The surface this antibody covers is made of helices, with leucine, isoleucine and alanine side chains lying among glutamines, serines and many charged residues. It belongs to a DUF342 domain-containing protein from Streptosporangiales, and the sequence here may be just one domain of it.

Target: MSIEDEIRQVEEDLARLRAENKDMRDQIRTMGATDQIEISAMISQSDEQLELIAELERRRDRLMEKQKEEGAH

The binder is an antibody Fv, which the model cannot initially place on the target with confidence.

Starting design: VH: EVQLQQSGAELVRPGASVKLSCTASGFTDTIFIMHWVKQRPEQGLEWIGRIVPSADSTRYAPKFQDKATITADTSSNTAYLQLSSLTSEDTAVYYCTRAKPRESLKIEYWGQGTTLTVSS VL: DIQMTQTTSSLSASLGDRVTISCRASQDIFYNLNWYQQKPDGTVKLLIYYTIKLHSGVPSRFSGSGSGTDYSLTISNLEQEDIATYFCQQSWTYPFTFGGGTKLEIK

Computed backbone of the complex, before any changes:
């Protein structure tokens, strides 16, 4: 798999995760006075997914820097 | 059906290294988290670490930082646990597990376990 | 590291009983508590996540409760297939840690 292909895959994964995270945040926002444990669970899942998104962003940045270095030749 | 299939039992000498494998089948998610867990009768269950293959990102429990190396091959849907400088303390059953990113705090699937015996 | 303690290592009960297995964390884990069942053959399955949420396919006679540092798993109407070892596990912070297990046996 080329660096270009790897970057494209990571960007697709990021787009999917960001959409899922937005959906979770929207669900939390529309939950009225509901069970506090359920709300806490959804917030925790959303926060863990944001950490995963950050890990993928760091990989994308590393791949883009590697591509820039190879392209300079 | 969804399945995590682990490699077979290993009998190895002290000081050697071993690489255990865990192959996923029937899963449709392209993003996932794989964990490894060690079980000894007297020590219970110990979390070794995890990998997010799509991020090429690992995390280890401090106890295993210098013992274990977790890798993955996404083309074969396989995660690996390599254990180095084996001693009798490494004799255990090792489980691989899988979690979805959306439910990462939920370790949903467990492999059948691999028995490792370190014997002189 | 967060230490998880299951003070009861073995528990005997009769079929049809209601049993409760306790788990304590060394600090607040904010409901990030899972329960696993390990059968005698070594098979491990998730029962409960986020303190109270029943995993798909798990019978409703299993339930979880707790908050802060104190959590419990309750099995109502105990059945033969419930003979297993039960582990709690915190997922609040790395490294994830497990309780020592509670082995459930039939009298």
């Amino acid at each position: 798999m080329s660096i270009e292909d790897e970057i494209r895959q990571v960007e697709e994964d990021l787009a999917r995760l960001r959409a899922e995270n937005k959906d979770m945040r929207d669900q939390i926002r529309t939950m009225g006075a509901t069970d506090q444990i359920e709300i806490s669970a959804m917030i925790s899942q959303s926060d863990e997914q944001l950490e995963l998104i950050a890990e993928l962003e760091r990989r994308r940045d590393r791949l883009m820097e590697k591509q820039k270095e190879e392209g300079a030749h | 059906e969804v399945q995590l299939q682990q490699s077979g039992a290993e009998l190895v000498r002290p000081g050697a290294s071993v690489k255990l494998s865990c192959t996923a089948s029937g899963f449709t998610d392209t993003i996932f988290i794989m964990h490894w867990v060690k079980q000894r009768p007297e020590q219970g269950l110990e979390w070794i670490g995890r990998i997010v293959p799509s991020a090429d990102s690992t995390r280890y429990a401090p106890k295993f930082q210098d013992k274990a190396t977790i890798t993955a091959d996404t083309s074969s849907n396989t995660a690996y646990l390599q254990l180095s400088s084996l001693t009798s303390e490494d004799t255990a059953v090792y489980y691989c597990t899988r979690a979805k990113p959306r439910e990462s705090l939920k370790i949903e699937y467990w492999g059948q376990g691999t028995t490792l015996t370190v014997s002189s | 590291d967060i230490q998880m303690t299951q003070t009861t290592s073995s528990l005997s009960a009769s079929l049809g009983d209601r049993v409760t297995i306790s788990c304590r964390a060394s600090q607040d884990i904010f409901y990030n508590l899972n329960w696993y069942q390990q059968k005698p053959d070594g098979t491990v399955k998730l029962l409960i996540y986020y303190t109270i949420k029943l995993h798909s396919g798990v019978p409703s006679r299993f339930s979880g409760s707790g908050s802060g540092t104190d959590y419990s798993l309750t099995i109502s109407n105990l059945e033969q297939e419930d003979i297993a070892t039960y582990f709690c596990q915190q997922s609040w912070t790395y490294p994830f840690t497990f309780g020592g297990g509670t082995k459930l046996e039939i009298k």

Residues are numbered sequentially along each chain, not by an antibody scheme, and binder residues are labelled heavy or light. However plausible they look, all the structures and binding effects here are computed, not measured. Each mutant is compared with the working design, meaning the best one so far.

Heavy Leu105Asn, in CDR-H3, ranks worse than the starting design and is dropped. It trades a hydrophobic side chain for a polar amide of similar size. Neither version settles into a reliable pose, so there are no contacts to explain the difference.

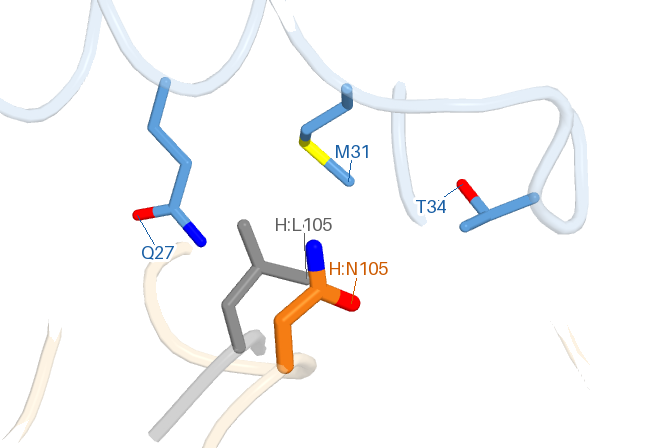
Heavy Leu105Asn near target Gln27, Met31 and Thr34, with the old binder laid onto the new pose, the old side chain gray, the new one orange and target residues blue. The close-ups each come from a single predicted structure, whose polar contacts are dashed; the text follows the consensus of the predictions, so the two can differ.

Pairing heavy Ser104Leu with light Tyr94Gln makes the modelled interaction far stronger, and both swaps enter the working design. The binder now has a well-defined pose. In CDR-H3, heavy Leu104 rests against target Glu48, Gln49 and Leu52, while its backbone hydrogen-bonds to target Gln45. Light Gln94, in CDR-L3, makes no lasting contact. The leucine looks the likelier contributor, but the swaps arrive together and neither can take the credit alone.

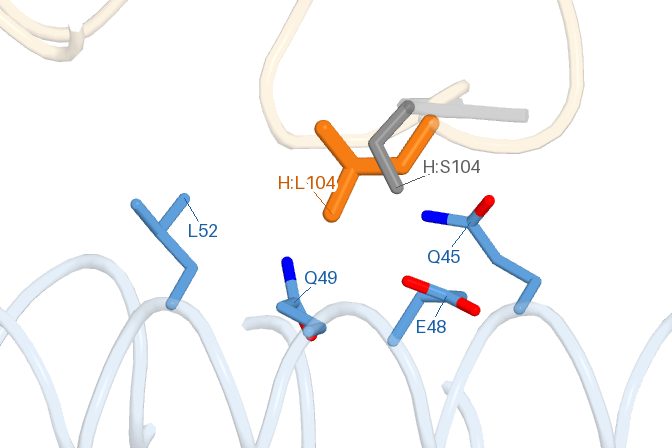
Heavy Ser104Leu with target Gln45, Glu48, Gln49 and Leu52.

With heavy Thr30Asp, the antibody is far less likely to bind, by the model. The CDR-H1 threonine hydrogen-bonds to target Asp13 and Arg16, whereas the mutant cannot be placed reliably. Aspartate might suit the arginine, but it also brings a negative charge up to target Asp13, and that repulsion may dominate.

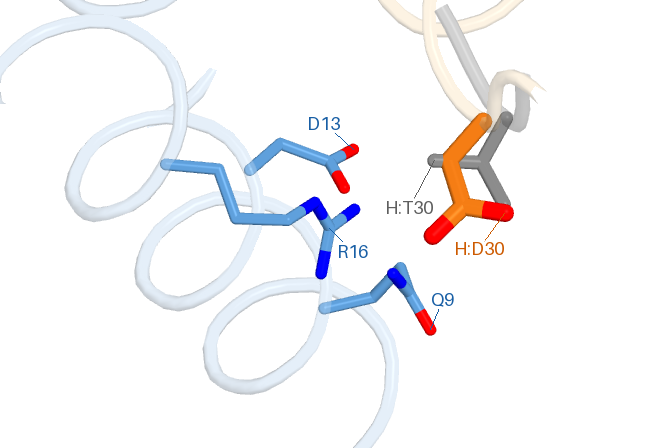
Heavy Thr30Asp laid onto the earlier pose, with target Gln9, Asp13 and Arg16.

Heavy Arg59Ile, in CDR-H2, ranks about the same and is not kept. The arginine forms a salt bridge with target Glu55 but also sits near the positive charge of target Arg58. Isoleucine makes no consistent contact, so losing an attraction and a repulsion together may roughly cancel out.

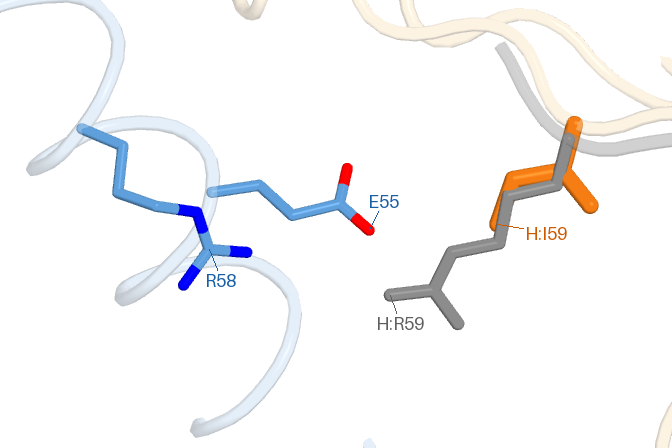
Heavy Arg59Ile with target Glu55 and Arg58.

Heavy Pro101Ala ranks better and joins the working design. The CDR-H3 proline lies against target Leu17, and its backbone hydrogen-bonds to target Gln45 and Gln49. Alanine gives up the leucine contact but keeps those bonds, and heavy Ile31 now reaches target Leu56. Removing the rigid ring may let the neighbouring loops settle more comfortably.

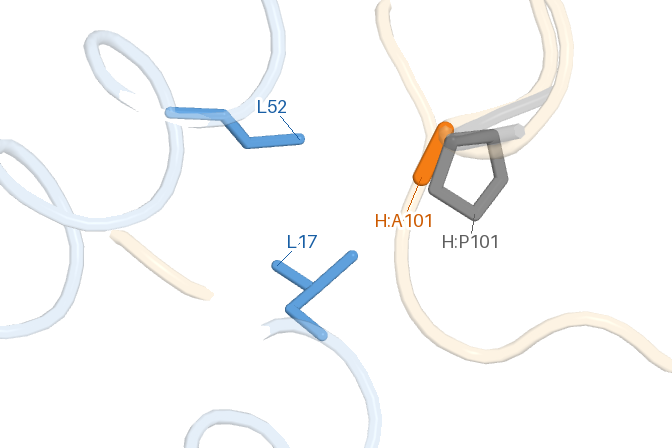
Heavy Pro101Ala with target Leu17 and Leu52.

Light Phe30Asp leaves the modelled interaction essentially unchanged, so phenylalanine stays. Neither residue at this CDR-L1 position holds a contact with the target, which may be why such a large chemical change matters little in this mutant. Elsewhere, the backbone bond from heavy Ala101 to target Gln49 is lost.

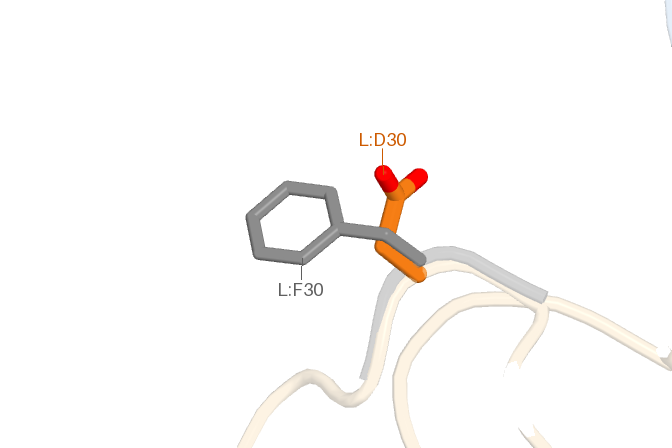
Light Phe30Asp, with no target residue close enough to draw.

Heavy Leu104Tyr ranks far worse. In the working design, leucine fits against target Gln45, Glu48 and Gln49 and bonds through its backbone to that same Gln45. With tyrosine, the model loses confidence in the pose. The site probably has room for a branched aliphatic side chain but not for a longer, rigid ring tipped with a hydroxyl.

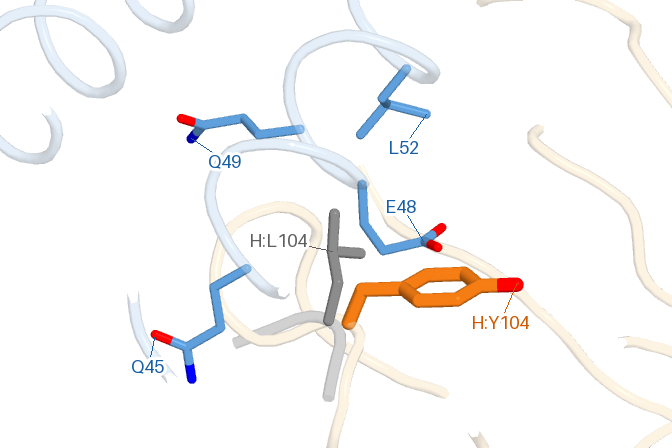
Heavy Leu104Tyr with target Gln45, Glu48, Gln49 and Leu52.

Light Tyr50Ile, in CDR-L2, makes the modelled interaction much weaker. Tyrosine covers target Ile37, Ser40, Ala41 and Ser44, and hydrogen-bonds to both serines and to the backbone of target Ser40. Isoleucine touches only target Ala41. Other contacts rearrange too: heavy Leu105 leaves that alanine, and heavy Arg59 gains a salt bridge with target Glu51. The patch seems to need both a broad ring and a hydroxyl, and isoleucine has neither.

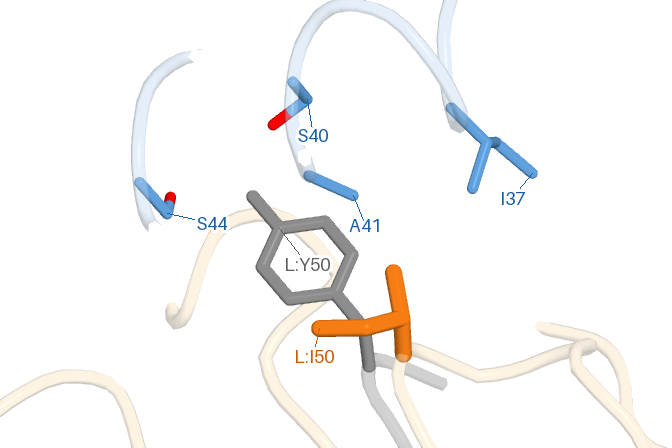
Light Tyr50Ile with target Ile37, Ser40, Ala41 and Ser44.

In the same loop, light Lys53Trp ranks worse. Lysine's salt bridge with target Glu38 gives way to simple packing against the glutamate, and a neutral ring is probably a poor substitute for an opposite charge. The backbones of heavy Pro53 and Ser54 also lose their hydrogen bonds to target Arg59.

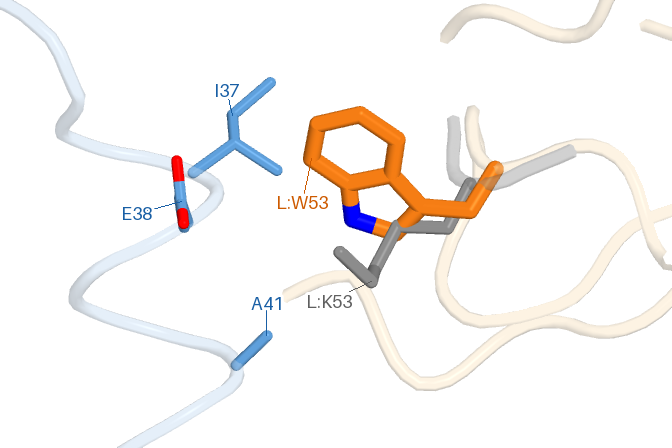
Light Lys53Trp with target Ile37, Glu38 and Ala41.

The heavy Arg50Lys mutant is about as likely to bind as the working design, by the model, and is not adopted. The CDR-H2 arginine makes a salt bridge with target Glu55, which the shorter lysine only grazes. Keeping a positive charge nearby may be enough, or this bridge may contribute little.

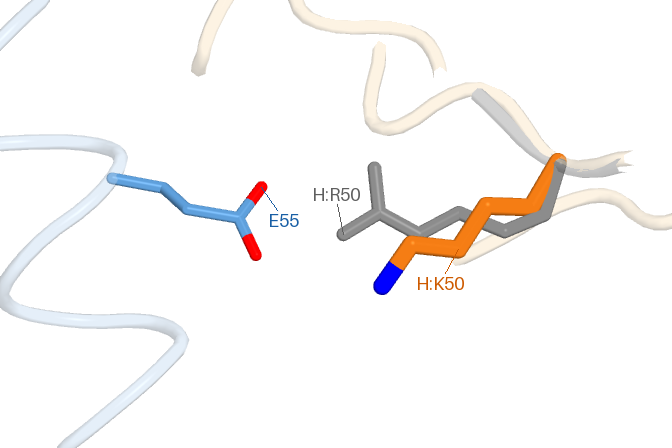
Heavy Arg50Lys with target Glu55.

Together, heavy Pro53His and heavy Leu105Arg rank worse. Histidine loses the proline's backbone bond to target Arg59 and finds no regular partner. Heavy Leu105 lies against target Ala41, Ser44 and Gln45, with a backbone bond to the glutamine; arginine instead hydrogen-bonds to target Ser44 and forms a salt bridge with target Glu48.

Meanwhile, heavy Ile31 comes away from target Leu52 and Leu56, and heavy Val52 from target Leu52. The new polar contacts may not repay the lost hydrophobic packing, though the cost cannot be assigned to either swap alone.

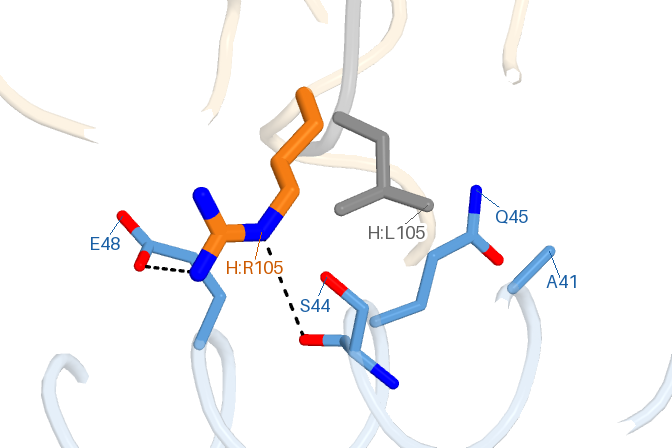
Heavy Leu105Arg with target Ala41, Ser44, Gln45 and Glu48.

Combining heavy Arg59Tyr with light Lys53Phe leaves the antibody far less likely to bind, by the model. The original residues form salt bridges with target Glu55 and Glu38, respectively, and the doubly aromatic mutant has no dependable pose. Earlier, removing the charge was tolerated at heavy 59 and costly at light 53. That casts suspicion on the lysine swap, but these particular replacements are not tested separately.

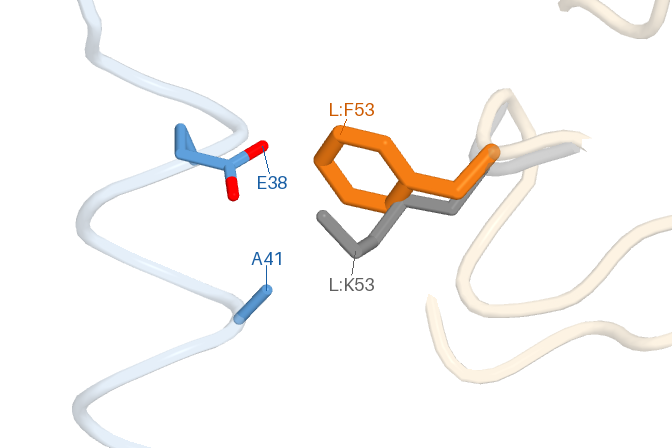
Light Lys53Phe laid onto the earlier pose, with target Glu38 and Ala41.

With heavy Ala101Tyr, the modelled interaction gets far weaker. Tyrosine reaches target Leu17 and Glu20 and hydrogen-bonds to the glutamate. It keeps alanine's backbone bond to target Gln45 but not the one to target Gln49. Although some contacts appear elsewhere, heavy Ile31 loses target Leu56, and heavy Leu105 no longer nestles against target Ala41 and Gln45. Since alanine outranks both proline and tyrosine, bulk here probably disturbs the fit of its neighbours.

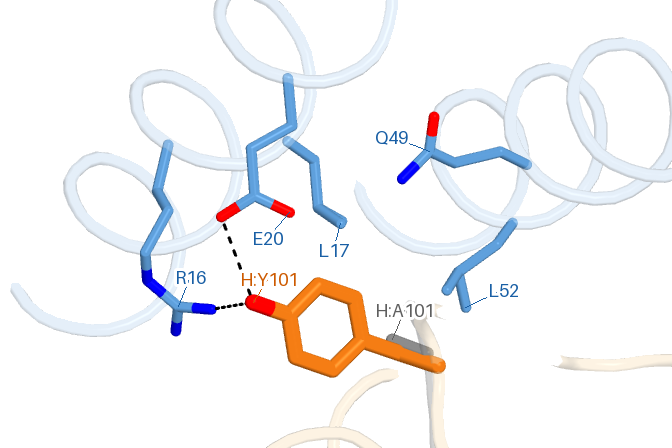
Heavy Ala101Tyr with target Arg16, Leu17, Glu20, Gln49 and Leu52.

Heavy Ser54Trp, in CDR-H2, ranks far worse. Serine's contact is a backbone hydrogen bond to target Arg59, and with tryptophan the binder's placement becomes uncertain. A likely reason is that the large indole has no room where the loop runs close to the target.

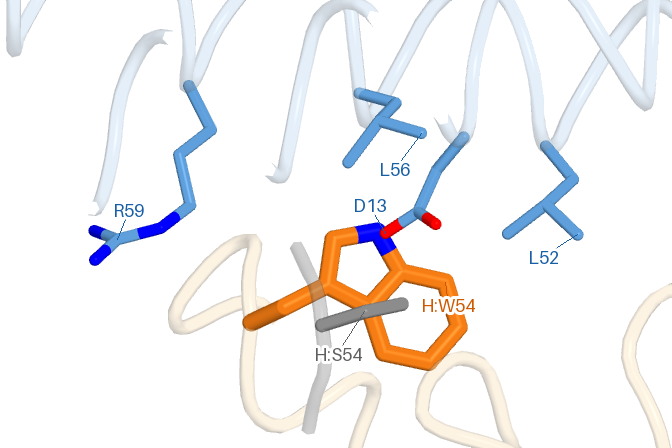
Heavy Ser54Trp with target Asp13, Leu52, Leu56 and Arg59.

Heavy Thr30Ser ranks level with the working design, which keeps its threonine. Serine retains the hydrogen bond to target Arg16 but not the one to target Asp13, and the backbone bonds from heavy Pro53 and Ser54 to target Arg59 disappear. Set beside the aspartate result, this suggests that a small, neutral hydroxyl side chain suits the position.

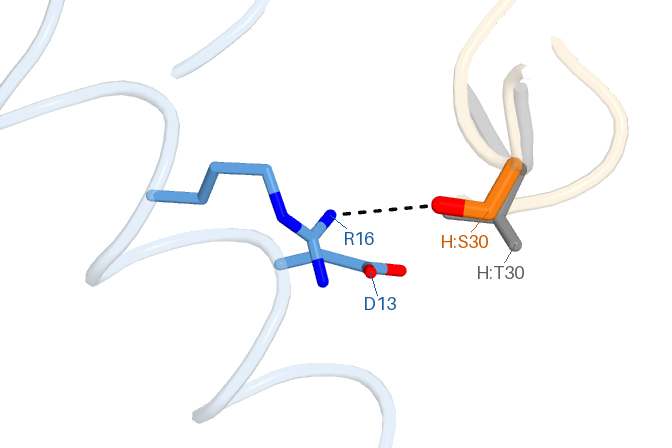
Heavy Thr30Ser with target Asp13 and Arg16.

Next door, heavy Ile31Val strengthens the modelled interaction and is carried forward. Valine is one carbon smaller, yet touches the same target residues: Asp13, Leu17, Leu52 and Leu56. The backbone bonds from heavy Pro53 and Ser54 to target Arg59 are lost here too, so they appear dispensable. The contacts do not explain the gain, though valine may simply fit with less strain.

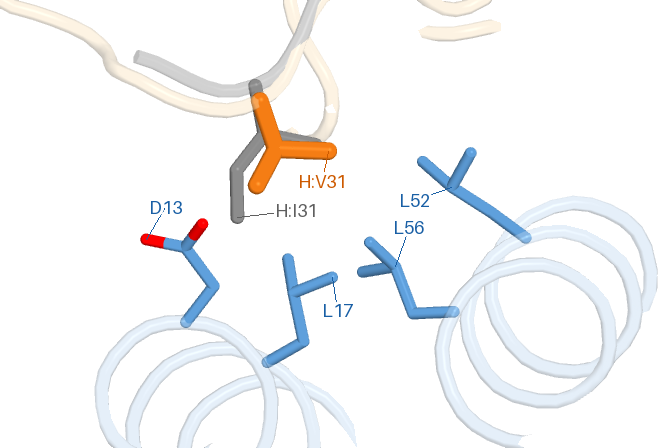
Heavy Ile31Val with target Asp13, Leu17, Leu52 and Leu56.

Light Phe30Asp, now made in the design carrying heavy Val31, ranks far worse and is dropped. Again neither side chain holds a target contact, but this time the pose shifts. Heavy Ala55 loses its backbone bond to target Arg62, and light Tyr31 parts from target Ile37. The contacts do not reveal why a previously neutral swap now moves the binder, a reminder that tolerance in one background need not transfer to another.

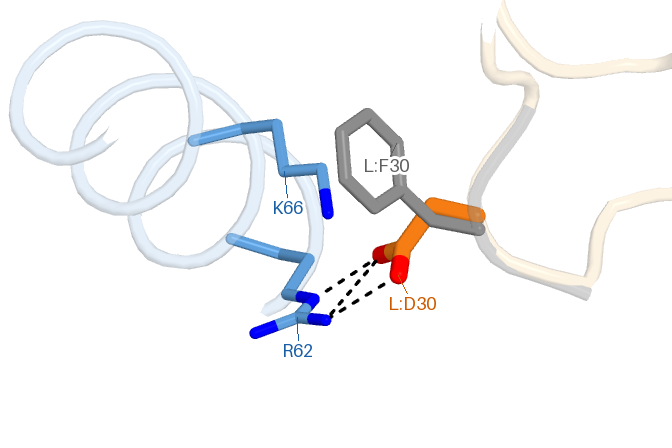
Light Phe30Asp with target Arg62 and Lys66, the old binder laid onto the new pose.

The best design overall carries heavy Ile31Val, Pro101Ala and Ser104Leu, plus light Tyr94Gln. It ranks far better than the start, and its interface is predicted with confidence.

Final design: VH: EVQLQQSGAELVRPGASVKLSCTASGFTDTVFIMHWVKQRPEQGLEWIGRIVPSADSTRYAPKFQDKATITADTSSNTAYLQLSSLTSEDTAVYYCTRAKARELLKIEYWGQGTTLTVSS VL: DIQMTQTTSSLSASLGDRVTISCRASQDIFYNLNWYQQKPDGTVKLLIYYTIKLHSGVPSRFSGSGSGTDYSLTISNLEQEDIATYFCQQSWTQPFTFGGGTKLEIK

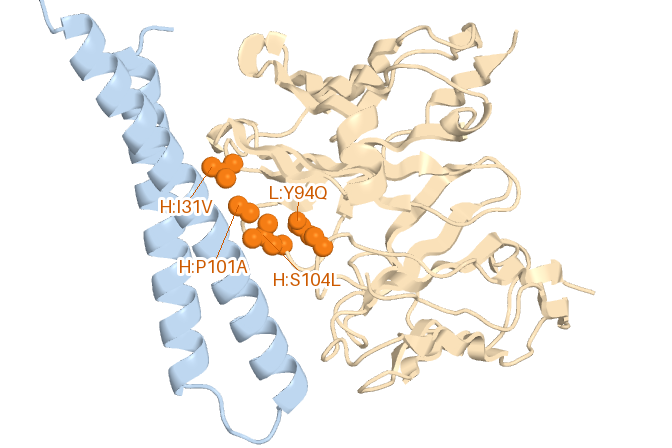
The whole final complex, with the target pale blue, the binder pale orange and side chains that differ from the start as orange spheres.

Against this target, the predictions favor compact hydrophobic side chains on the heavy loops. Valine at heavy 31 meets target Leu17, Leu52 and Leu56, while leucines at heavy 104 and 105 cover the target helix from Ala41 to Leu52. Alanine is preferred at heavy 101, where the CDR-H3 backbone bonds to target Gln45 and Gln49.

Around that core, they favor matched polar chemistry: threonine or serine at heavy 30 facing target Arg16, tyrosine at light 50 for target Ser40 and Ser44, and a positive charge at light 53 for target Glu38. Heavy Arg50 and Arg59 pair with target Glu55, though each tolerates the single swap tried there. Heavy Asp56 pairs with target Arg59, but its importance is untested.

The changes to avoid, by the model, are large aromatics at heavy 54, 101 and 104 or light 53, an acid at heavy 30, and polar contacts bought at the expense of hydrophobic packing. Aspartate at light 30 is also a risk, even though that position makes no steady contact with the target.